Mutations in a nanobody against a metallopeptidase family protein from Rhodobacterales

The target is a metallopeptidase family protein from Rhodobacterales, possibly one domain of a longer chain.

Target sequence: MRHDDAHFERIARETVEAFPPALLKAAREVSLRVAEWPTPEMMADLDIRDPRDLTGLYEGTPLPEKSFSDPAPWPDTVWLFRQPILAEWRERPGQSLDELIAHVTVHEFAHHFGWSDEEIGRIAPWWE

Starting nanobody, numbered sequentially along the chain: EVQLVESGGGLVQAGGSLRLSCVASGIISNLFFMAWYRQPPGNERDWVATIFIDVIEYADSVKGRFTVSRDNAKNTLYLQMNSLEPEDTATYYCWDVISIIWGQGTLVTVSS

Every structure and binding effect described here was computed; none was measured in a laboratory.

The first mutant, Ile28→Leu/Phe52→Trp, was predicted to be strongly damaging, so the starting design remained the current lead. In that lead, Phe52 in the second CDR loop sat among the target's Phe19, Pro20, Leu23, Val106, Phe113 and Trp115, while Ile28 in the first loop touched the target's Glu99. The model could not place the mutant reliably. Trp is bulkier than Phe, and may have been too large for a site already crowded with side chains.

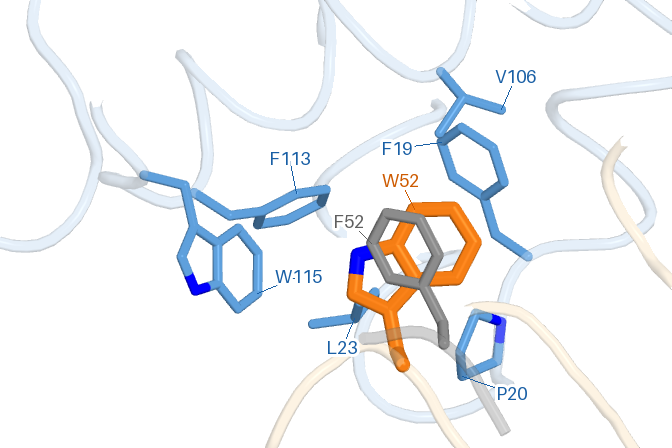
Phe52→Trp in the binder, with the old side chain in gray, the new one in orange and the target's Phe19, Pro20, Leu23, Val106, Phe113 and Trp115 in blue. Here and below, any dashes link polar atoms that lie close in one sampled model; only those that persist from model to model count as bonds in the text.

Phe52→Leu/Ser99→Asn/Ile100→Arg was predicted to be advantageous and became the current lead. Leu52 kept only the target's Phe19 and Pro20 from the wider set that Phe52 had touched. In the third CDR loop, Asn99 made fuller contact with the target's Glu99 than Ser had. Arg100 gave up Ile's contact with the target's Asp98 and formed a salt bridge with Glu14, although the target's Arg10, also positive, lay close by. The new charge pairing probably helped, but the three mutations were not separated.

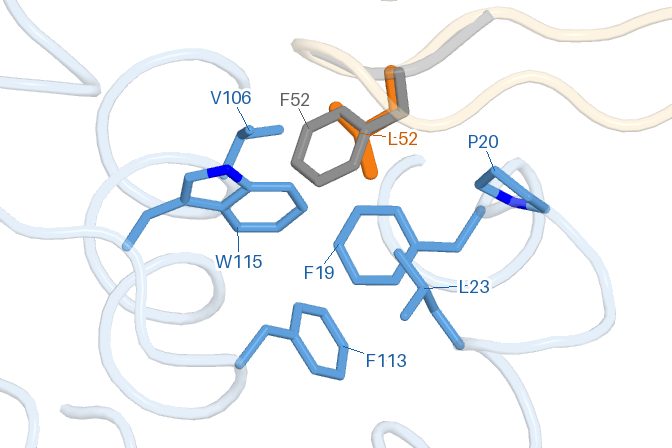
Phe52→Leu in the binder, beside the target's Phe19, Pro20, Leu23, Val106, Phe113 and Trp115.

Asn30→His/Phe32→Leu/Asp54→Arg was predicted to impair binding, and the lead stayed as it was. In the first loop, His30 lost a hydrogen bond to the backbone of the target's Ile123. Leu32 exchanged Phe's contacts with Val106, Ala124 and Trp126 for Ile120 and Ile123. In the second loop, Arg54 replaced Asp's hydrogen bond to the target's Trp115 with a salt bridge to Glu119. That new pairing evidently did not make up for the other changes, perhaps because an aromatic ring had been lost at 32.

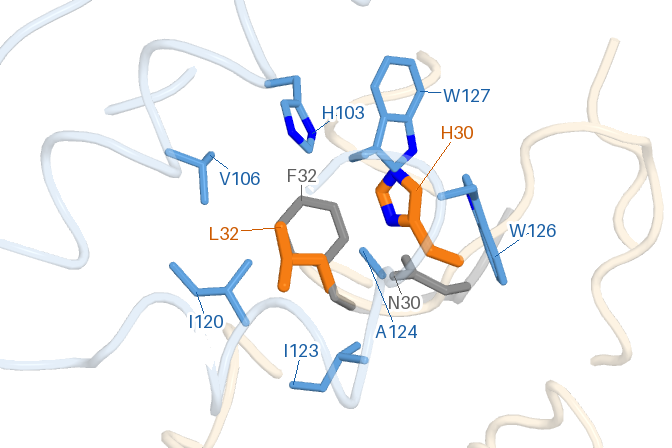
Asn30→His and Phe32→Leu in the binder, near the target's His103, Val106, Ile120, Ile123, Ala124, Trp126 and Trp127.

Phe32→Met/Asp54→Tyr/Val55→Leu was predicted to be severely damaging and was dropped. The lead's Phe32 lay against the target's Val106, Ala124 and Trp126, Asp54 hydrogen-bonded to Trp115, and Val55 touched Pro20, Leu23 and Trp115. No dependable arrangement was modelled for the replacements. Met has no ring and Tyr no negative charge, so two features of the lead disappeared together; their separate costs are unknown.

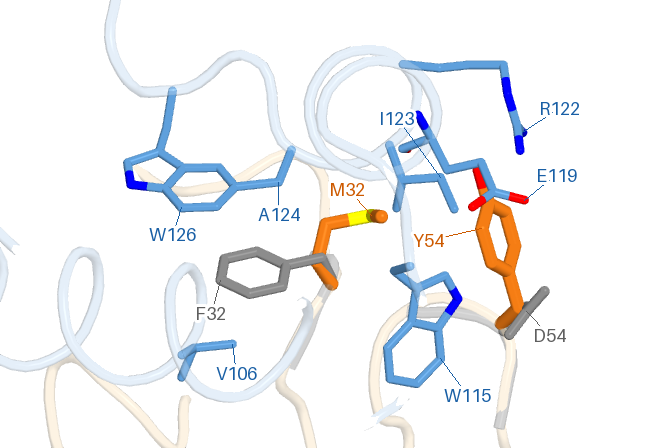
Phe32→Met and Asp54→Tyr in the binder, laid onto the earlier design's pose, with the target's Val106, Trp115, Glu119, Arg122, Ile123, Ala124 and Trp126.

With Phe32→Asp/Ile53→Phe, the modelled interaction got weaker, and the lead was kept. Asp32 found no lasting partner on the target. Phe53, in the second loop, still met the target's Trp115 but exchanged Ile123 for Val106, and the neighbouring Asp54 lost its hydrogen bond to Trp115. A small charged group is a poor substitute for a ring on a largely greasy surface, which may explain much of the loss.

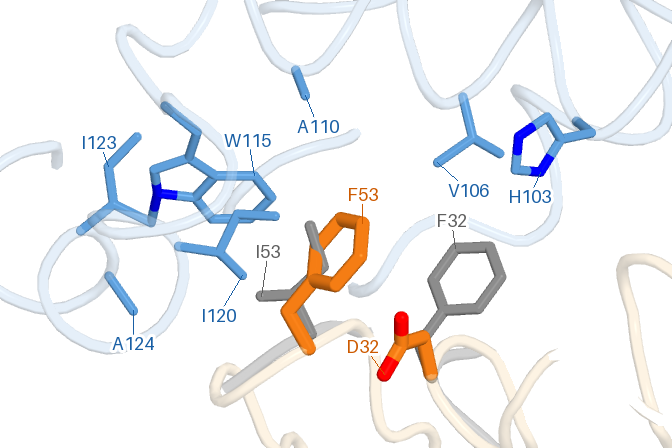
Ile53→Phe and Phe32→Asp in the binder, around the target's His103, Val106, Ala110, Trp115, Ile120, Ile123 and Ala124.

Phe32→Met/Asn99→Asp was predicted to impair binding badly, leaving the lead unchanged. Phe32 had its contacts with Val106, Ala124 and Trp126 to lose, and the binder's Asn99 rested against the target's Glu99. The mutant's own contacts could not be read from the model. Asp99 would bring a negative charge towards a negative residue, a likely source of repulsion, though the change at 32 may have contributed as well.

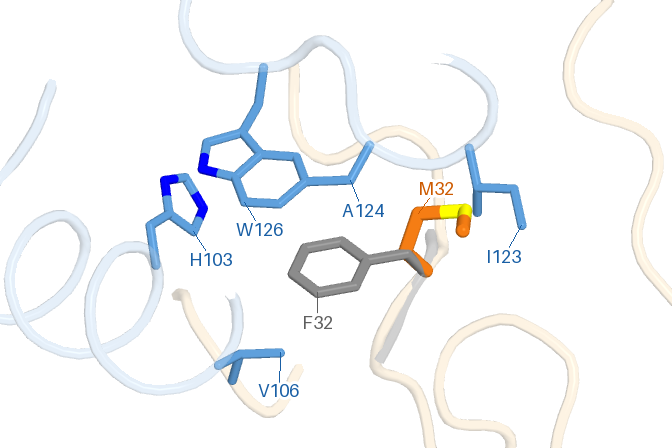
Phe32→Met in the binder, laid onto the earlier design's pose, with the target's His103, Val106, Ile123, Ala124 and Trp126.

Asp54→Met/Val97→Met was predicted to be highly damaging, and neither mutation was carried forward. In the lead, Asp54 hydrogen-bonded to the target's Trp115, and Val97 in the third loop touched Ala18. The model settled on no clear position for the mutant. Met cannot replace the polar contact Asp made, which offers a partial explanation; the effect of the longer side chain at 97 remains unresolved.

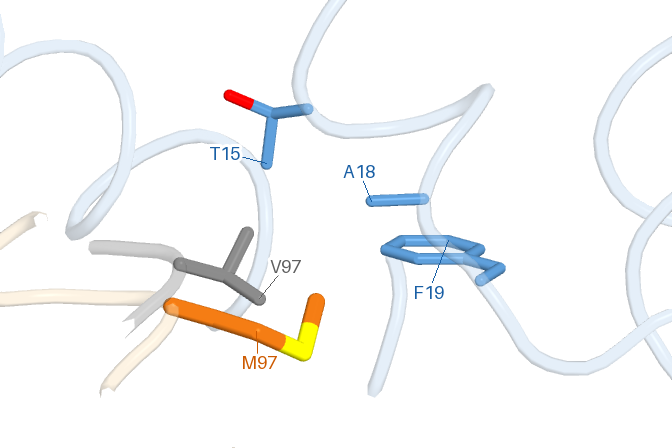
Val97→Met in the binder, facing the target's Thr15, Ala18 and Phe19.

Phe33→Leu/Ile53→Glu was predicted to weaken binding greatly, so the lead held. Leu33, in the first loop, kept the target's Phe19 but lost Ala18 and Val106. Glu53 still touched Trp115 and gained a salt bridge with Arg122, yet it gave up Ile123 and came near Glu119, which is also negative. That repulsion, added to the lost greasy contact, probably offset the new salt bridge.

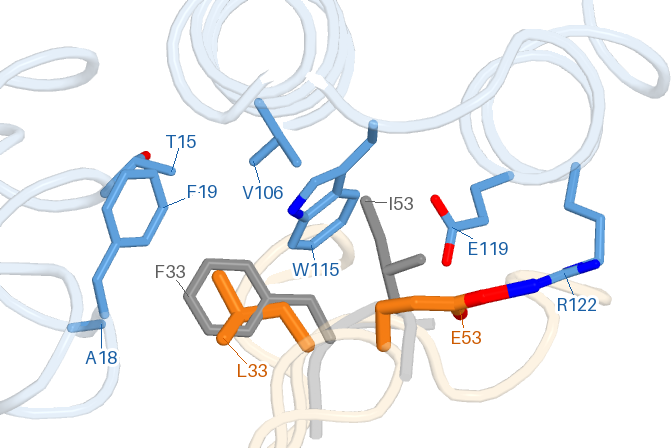
Phe33→Leu and Ile53→Glu in the binder, with the target's Thr15, Ala18, Phe19, Val106, Trp115, Glu119 and Arg122.

Glu57→Tyr/Val97→Asp/Asn99→Leu was predicted to be very damaging and was set aside. Glu57, in the second loop, touched the target's Pro20, Pro21 and Ala22 and hydrogen-bonded to the backbone of Ala22. Val97 met Ala18, and Asn99 met Glu99. The replacements had no trustworthy modelled contacts. Polarity was altered at all three sites, including a charge placed where Val had faced Ala18, so a mismatch is plausible but cannot be assigned to one of them.

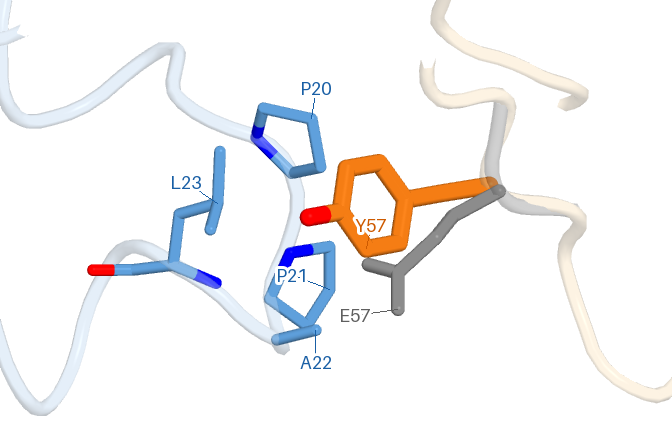
Glu57→Tyr in the binder, laid onto the earlier design's pose, with the target's Pro20, Pro21, Ala22 and Leu23.

Ile27→Val/Phe33→Gln/Val97→Ala was predicted to be damaging, and the lead remained in place. Residue 27 had no steady contact with the target before or after. Gln33 gained hydrogen bonds to the backbone of the target's Thr15 and Ala18, but kept only Phe19 from Phe's greasy contacts. Ala97 was left just grazing Ala18. The loss of hydrophobic bulk at 33 and 97 probably outweighed the added hydrogen bonds.

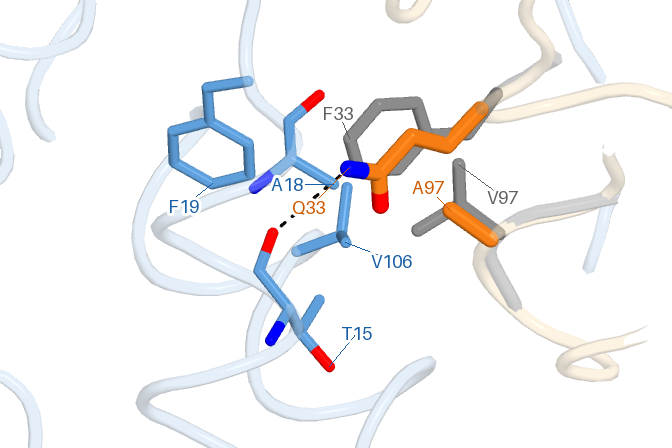
Phe33→Gln and Val97→Ala in the binder, near the target's Thr15, Ala18, Phe19 and Val106.

Phe32→Val/Phe33→His was predicted to impair binding severely, and the lead was retained. The two neighbouring Phe residues covered different parts of the target: Phe32 met Val106, Ala124 and Trp126, while Phe33 met Ala18, Phe19 and Val106. The mutant could not be positioned with any certainty. Val is much smaller than Phe and His more polar, so hydrophobic cover was probably reduced at both places.

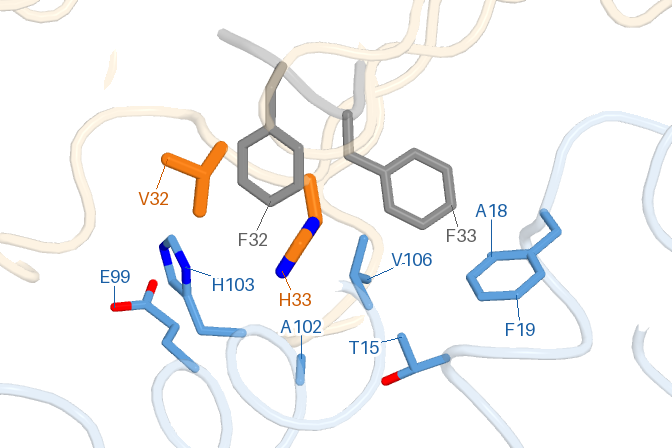
Phe33→His and Phe32→Val in the binder, with the target's Thr15, Ala18, Phe19, Glu99, Ala102, His103 and Val106.

Phe32→Arg/Leu52→Met was predicted to make binding worse, so the lead did not change. Met52 touched the same target residues as Leu52, Phe19 and Pro20. Arg32, however, touched Ile123 alone, in place of Val106, Ala124 and Trp126. The contacts therefore point towards position 32, where a charged chain replaced an aromatic one, although a subtler cost at 52 cannot be excluded.

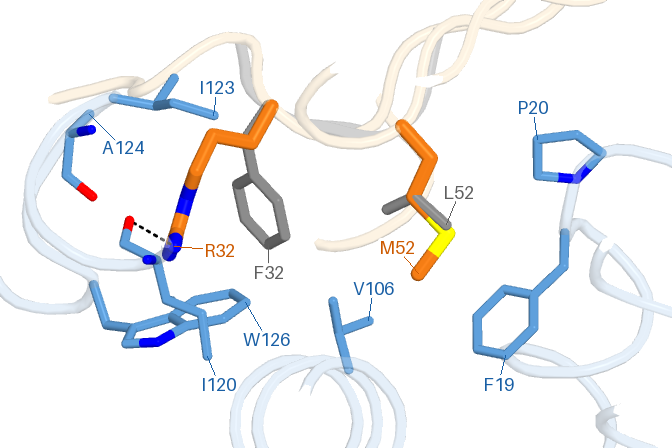
Leu52→Met and Phe32→Arg in the binder, around the target's Phe19, Pro20, Val106, Ile120, Ile123, Ala124 and Trp126.

Phe32→Gln/Thr50→Ile/Ile98→Arg was predicted to be strongly damaging and was not adopted. Beyond Phe32's usual contacts, the lead had Thr50 in the second loop against the target's Pro20, and Ile98 in the third loop against Ala102, His103 and Val106. The mutant's placement was too uncertain to interpret. Putting polar or charged groups where Phe32 and Ile98 had made greasy contacts probably hurt.

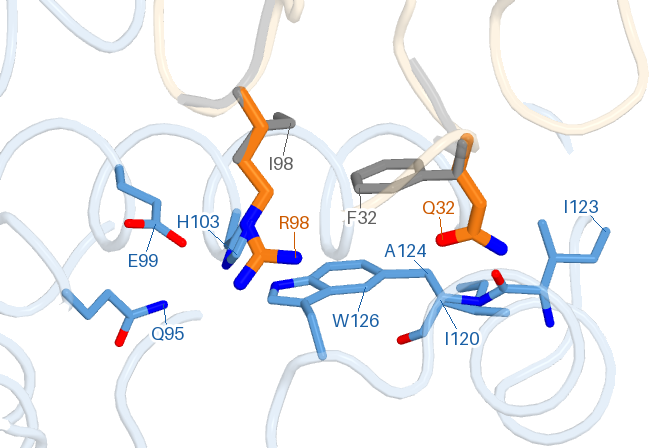
Ile98→Arg and Phe32→Gln in the binder, laid onto the earlier design's pose, with the target's Gln95, Glu99, His103, Ile120, Ile123, Ala124 and Trp126.

Phe32→Tyr/Glu57→Asp was predicted to improve binding and became the current lead. Tyr32 kept Phe's contacts with the target's Val106, Ala124 and Trp126, and added both packing and a hydrogen bond to His103. Asp57, though shorter than Glu, preserved the contacts with Pro20, Pro21 and Ala22 and the hydrogen bond to Ala22's backbone. Tyr's hydroxyl, added to a ring that already fitted, is the likeliest reason for the gain.

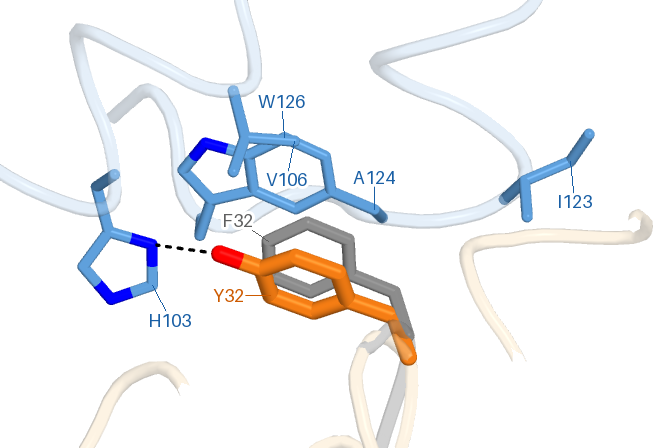
Phe32→Tyr in the binder, beside the target's His103, Val106, Ile123, Ala124 and Trp126.

Leu52→Arg/Asp54→Ile was predicted to be severely damaging, and the new lead stood. Its Leu52 touched the target's Phe19 and Pro20, and its Asp54 lay against Trp115. The model offered no reliable view of the mutant. Charge had been added beside greasy residues at 52 and removed at 54, a reversal of polarity that may have suited neither site.

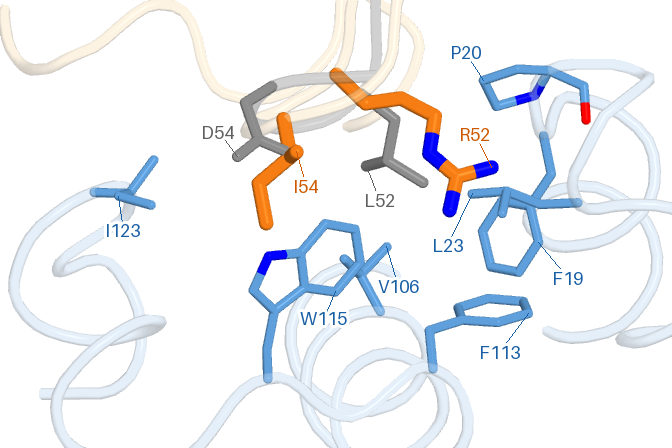
Leu52→Arg and Asp54→Ile in the binder, laid onto the earlier design's pose, with the target's Phe19, Pro20, Leu23, Val106, Phe113, Trp115 and Ile123.

Asp57→Gly/Arg100→Tyr was predicted to be damaging, so the lead was kept. Gly57 lost the hydrogen bond to Ala22's backbone and most of the contact with the target's prolines. Tyr100 touched Ile11, Asp98 and Ala102 and hydrogen-bonded to Glu14, but could not keep Arg's salt bridge. The whole binder also shifted, and Tyr32 lost its hydrogen bond to the target's His103. Missing charge at both positions is a reasonable explanation, though the shift blurs it.

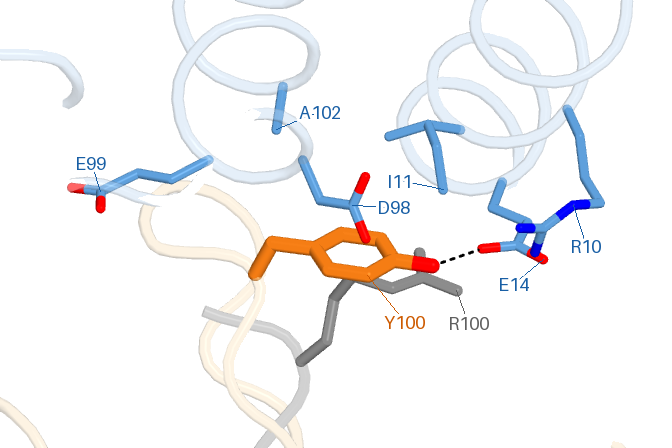
Arg100→Tyr in the binder, with the target's Arg10, Ile11, Glu14, Asp98, Glu99 and Ala102.

Ile28→Leu/Asp54→Tyr was predicted to impair binding heavily, and the lead went forward unaltered. Ile28 had only a slight contact with the target's Glu99, whereas Asp54 lay against Trp115. With no settled pose for the mutant, the contacts cannot explain the size of the loss. Replacing the small, charged Asp with a bulky ring is one possible cause.

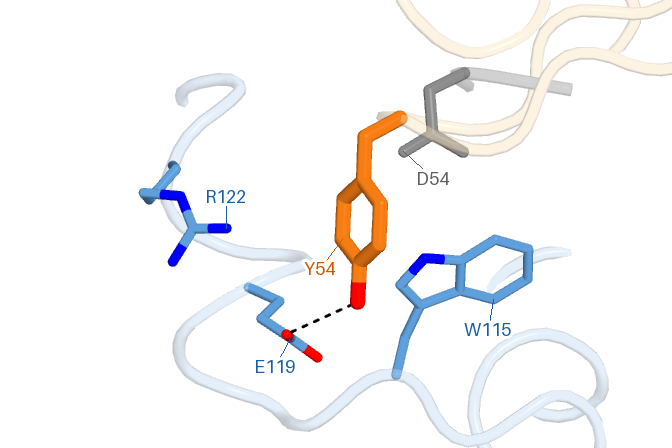
Asp54→Tyr in the binder, near the target's Trp115, Glu119 and Arg122.

Ile28→Gly/Ile53→Leu was predicted to be advantageous and replaced the current lead. Gly28 made only faint contact with the target's Gln95 and Glu99, much as Ile28 had with Glu99. Leu53 kept the contacts with Trp115 and Ile123, and the neighbouring Asp54 gained one with Ile123. These differences are too small to explain the improvement with confidence.

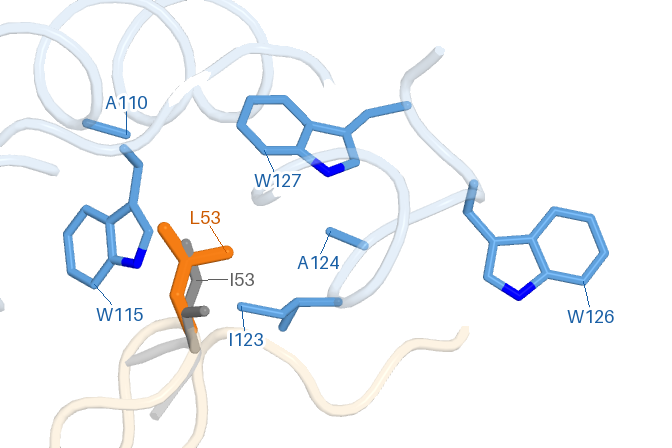
Ile53→Leu in the binder, with the target's Ala110, Trp115, Ile123, Ala124, Trp126 and Trp127.

That last mutant was the best design overall, with a large predicted improvement over the start. It carried Gly28, Tyr32, Leu52, Leu53, Asp57, Asn99 and Arg100.

Final nanobody: EVQLVESGGGLVQAGGSLRLSCVASGIGSNLYFMAWYRQPPGNERDWVATILLDVIDYADSVKGRFTVSRDNAKNTLYLQMNSLEPEDTATYYCWDVINRIWGQGTLVTVSS

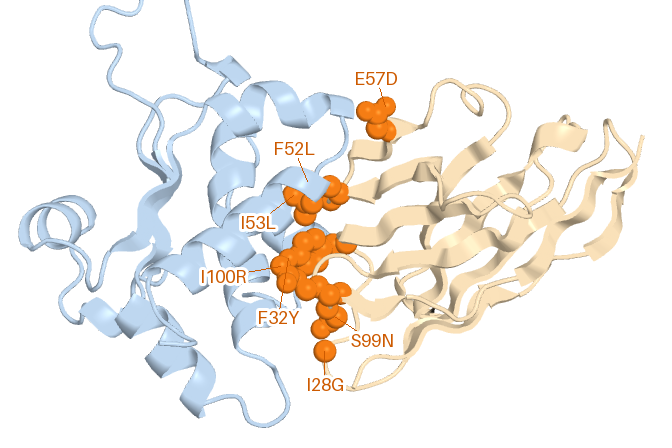
The whole final complex, with the target in pale blue, the binder in pale orange and the side chains that differ from the start as orange spheres.

The predictions favor a binder that covers this target's greasy surface with well-sized side chains and places polar groups only where they find partners. No mutation was tested alone, so each lesson is provisional. Position 32 wants an aromatic ring, preferably Tyr, which can also reach His103; aliphatic, polar and charged replacements all appeared in weaker mutants. Phe33 and Val97 are best kept as hydrophobic cover around Ala18. Leu suits both 52 and 53, while Trp or Arg at 52 and Glu at 53 are best avoided. Asp54, beside Trp115, should stay, since Arg, Tyr, Met and Ile all came with losses. Position 57 needs a short acidic side chain that can bond to Ala22's backbone. In the third loop, Ile98 should remain greasy, Asn99 suits the neighbourhood of Glu99 better than Asp or Leu, and Arg100 pairs with Glu14. At 28, Gly was accepted and Leu was not, for reasons the contacts do not show.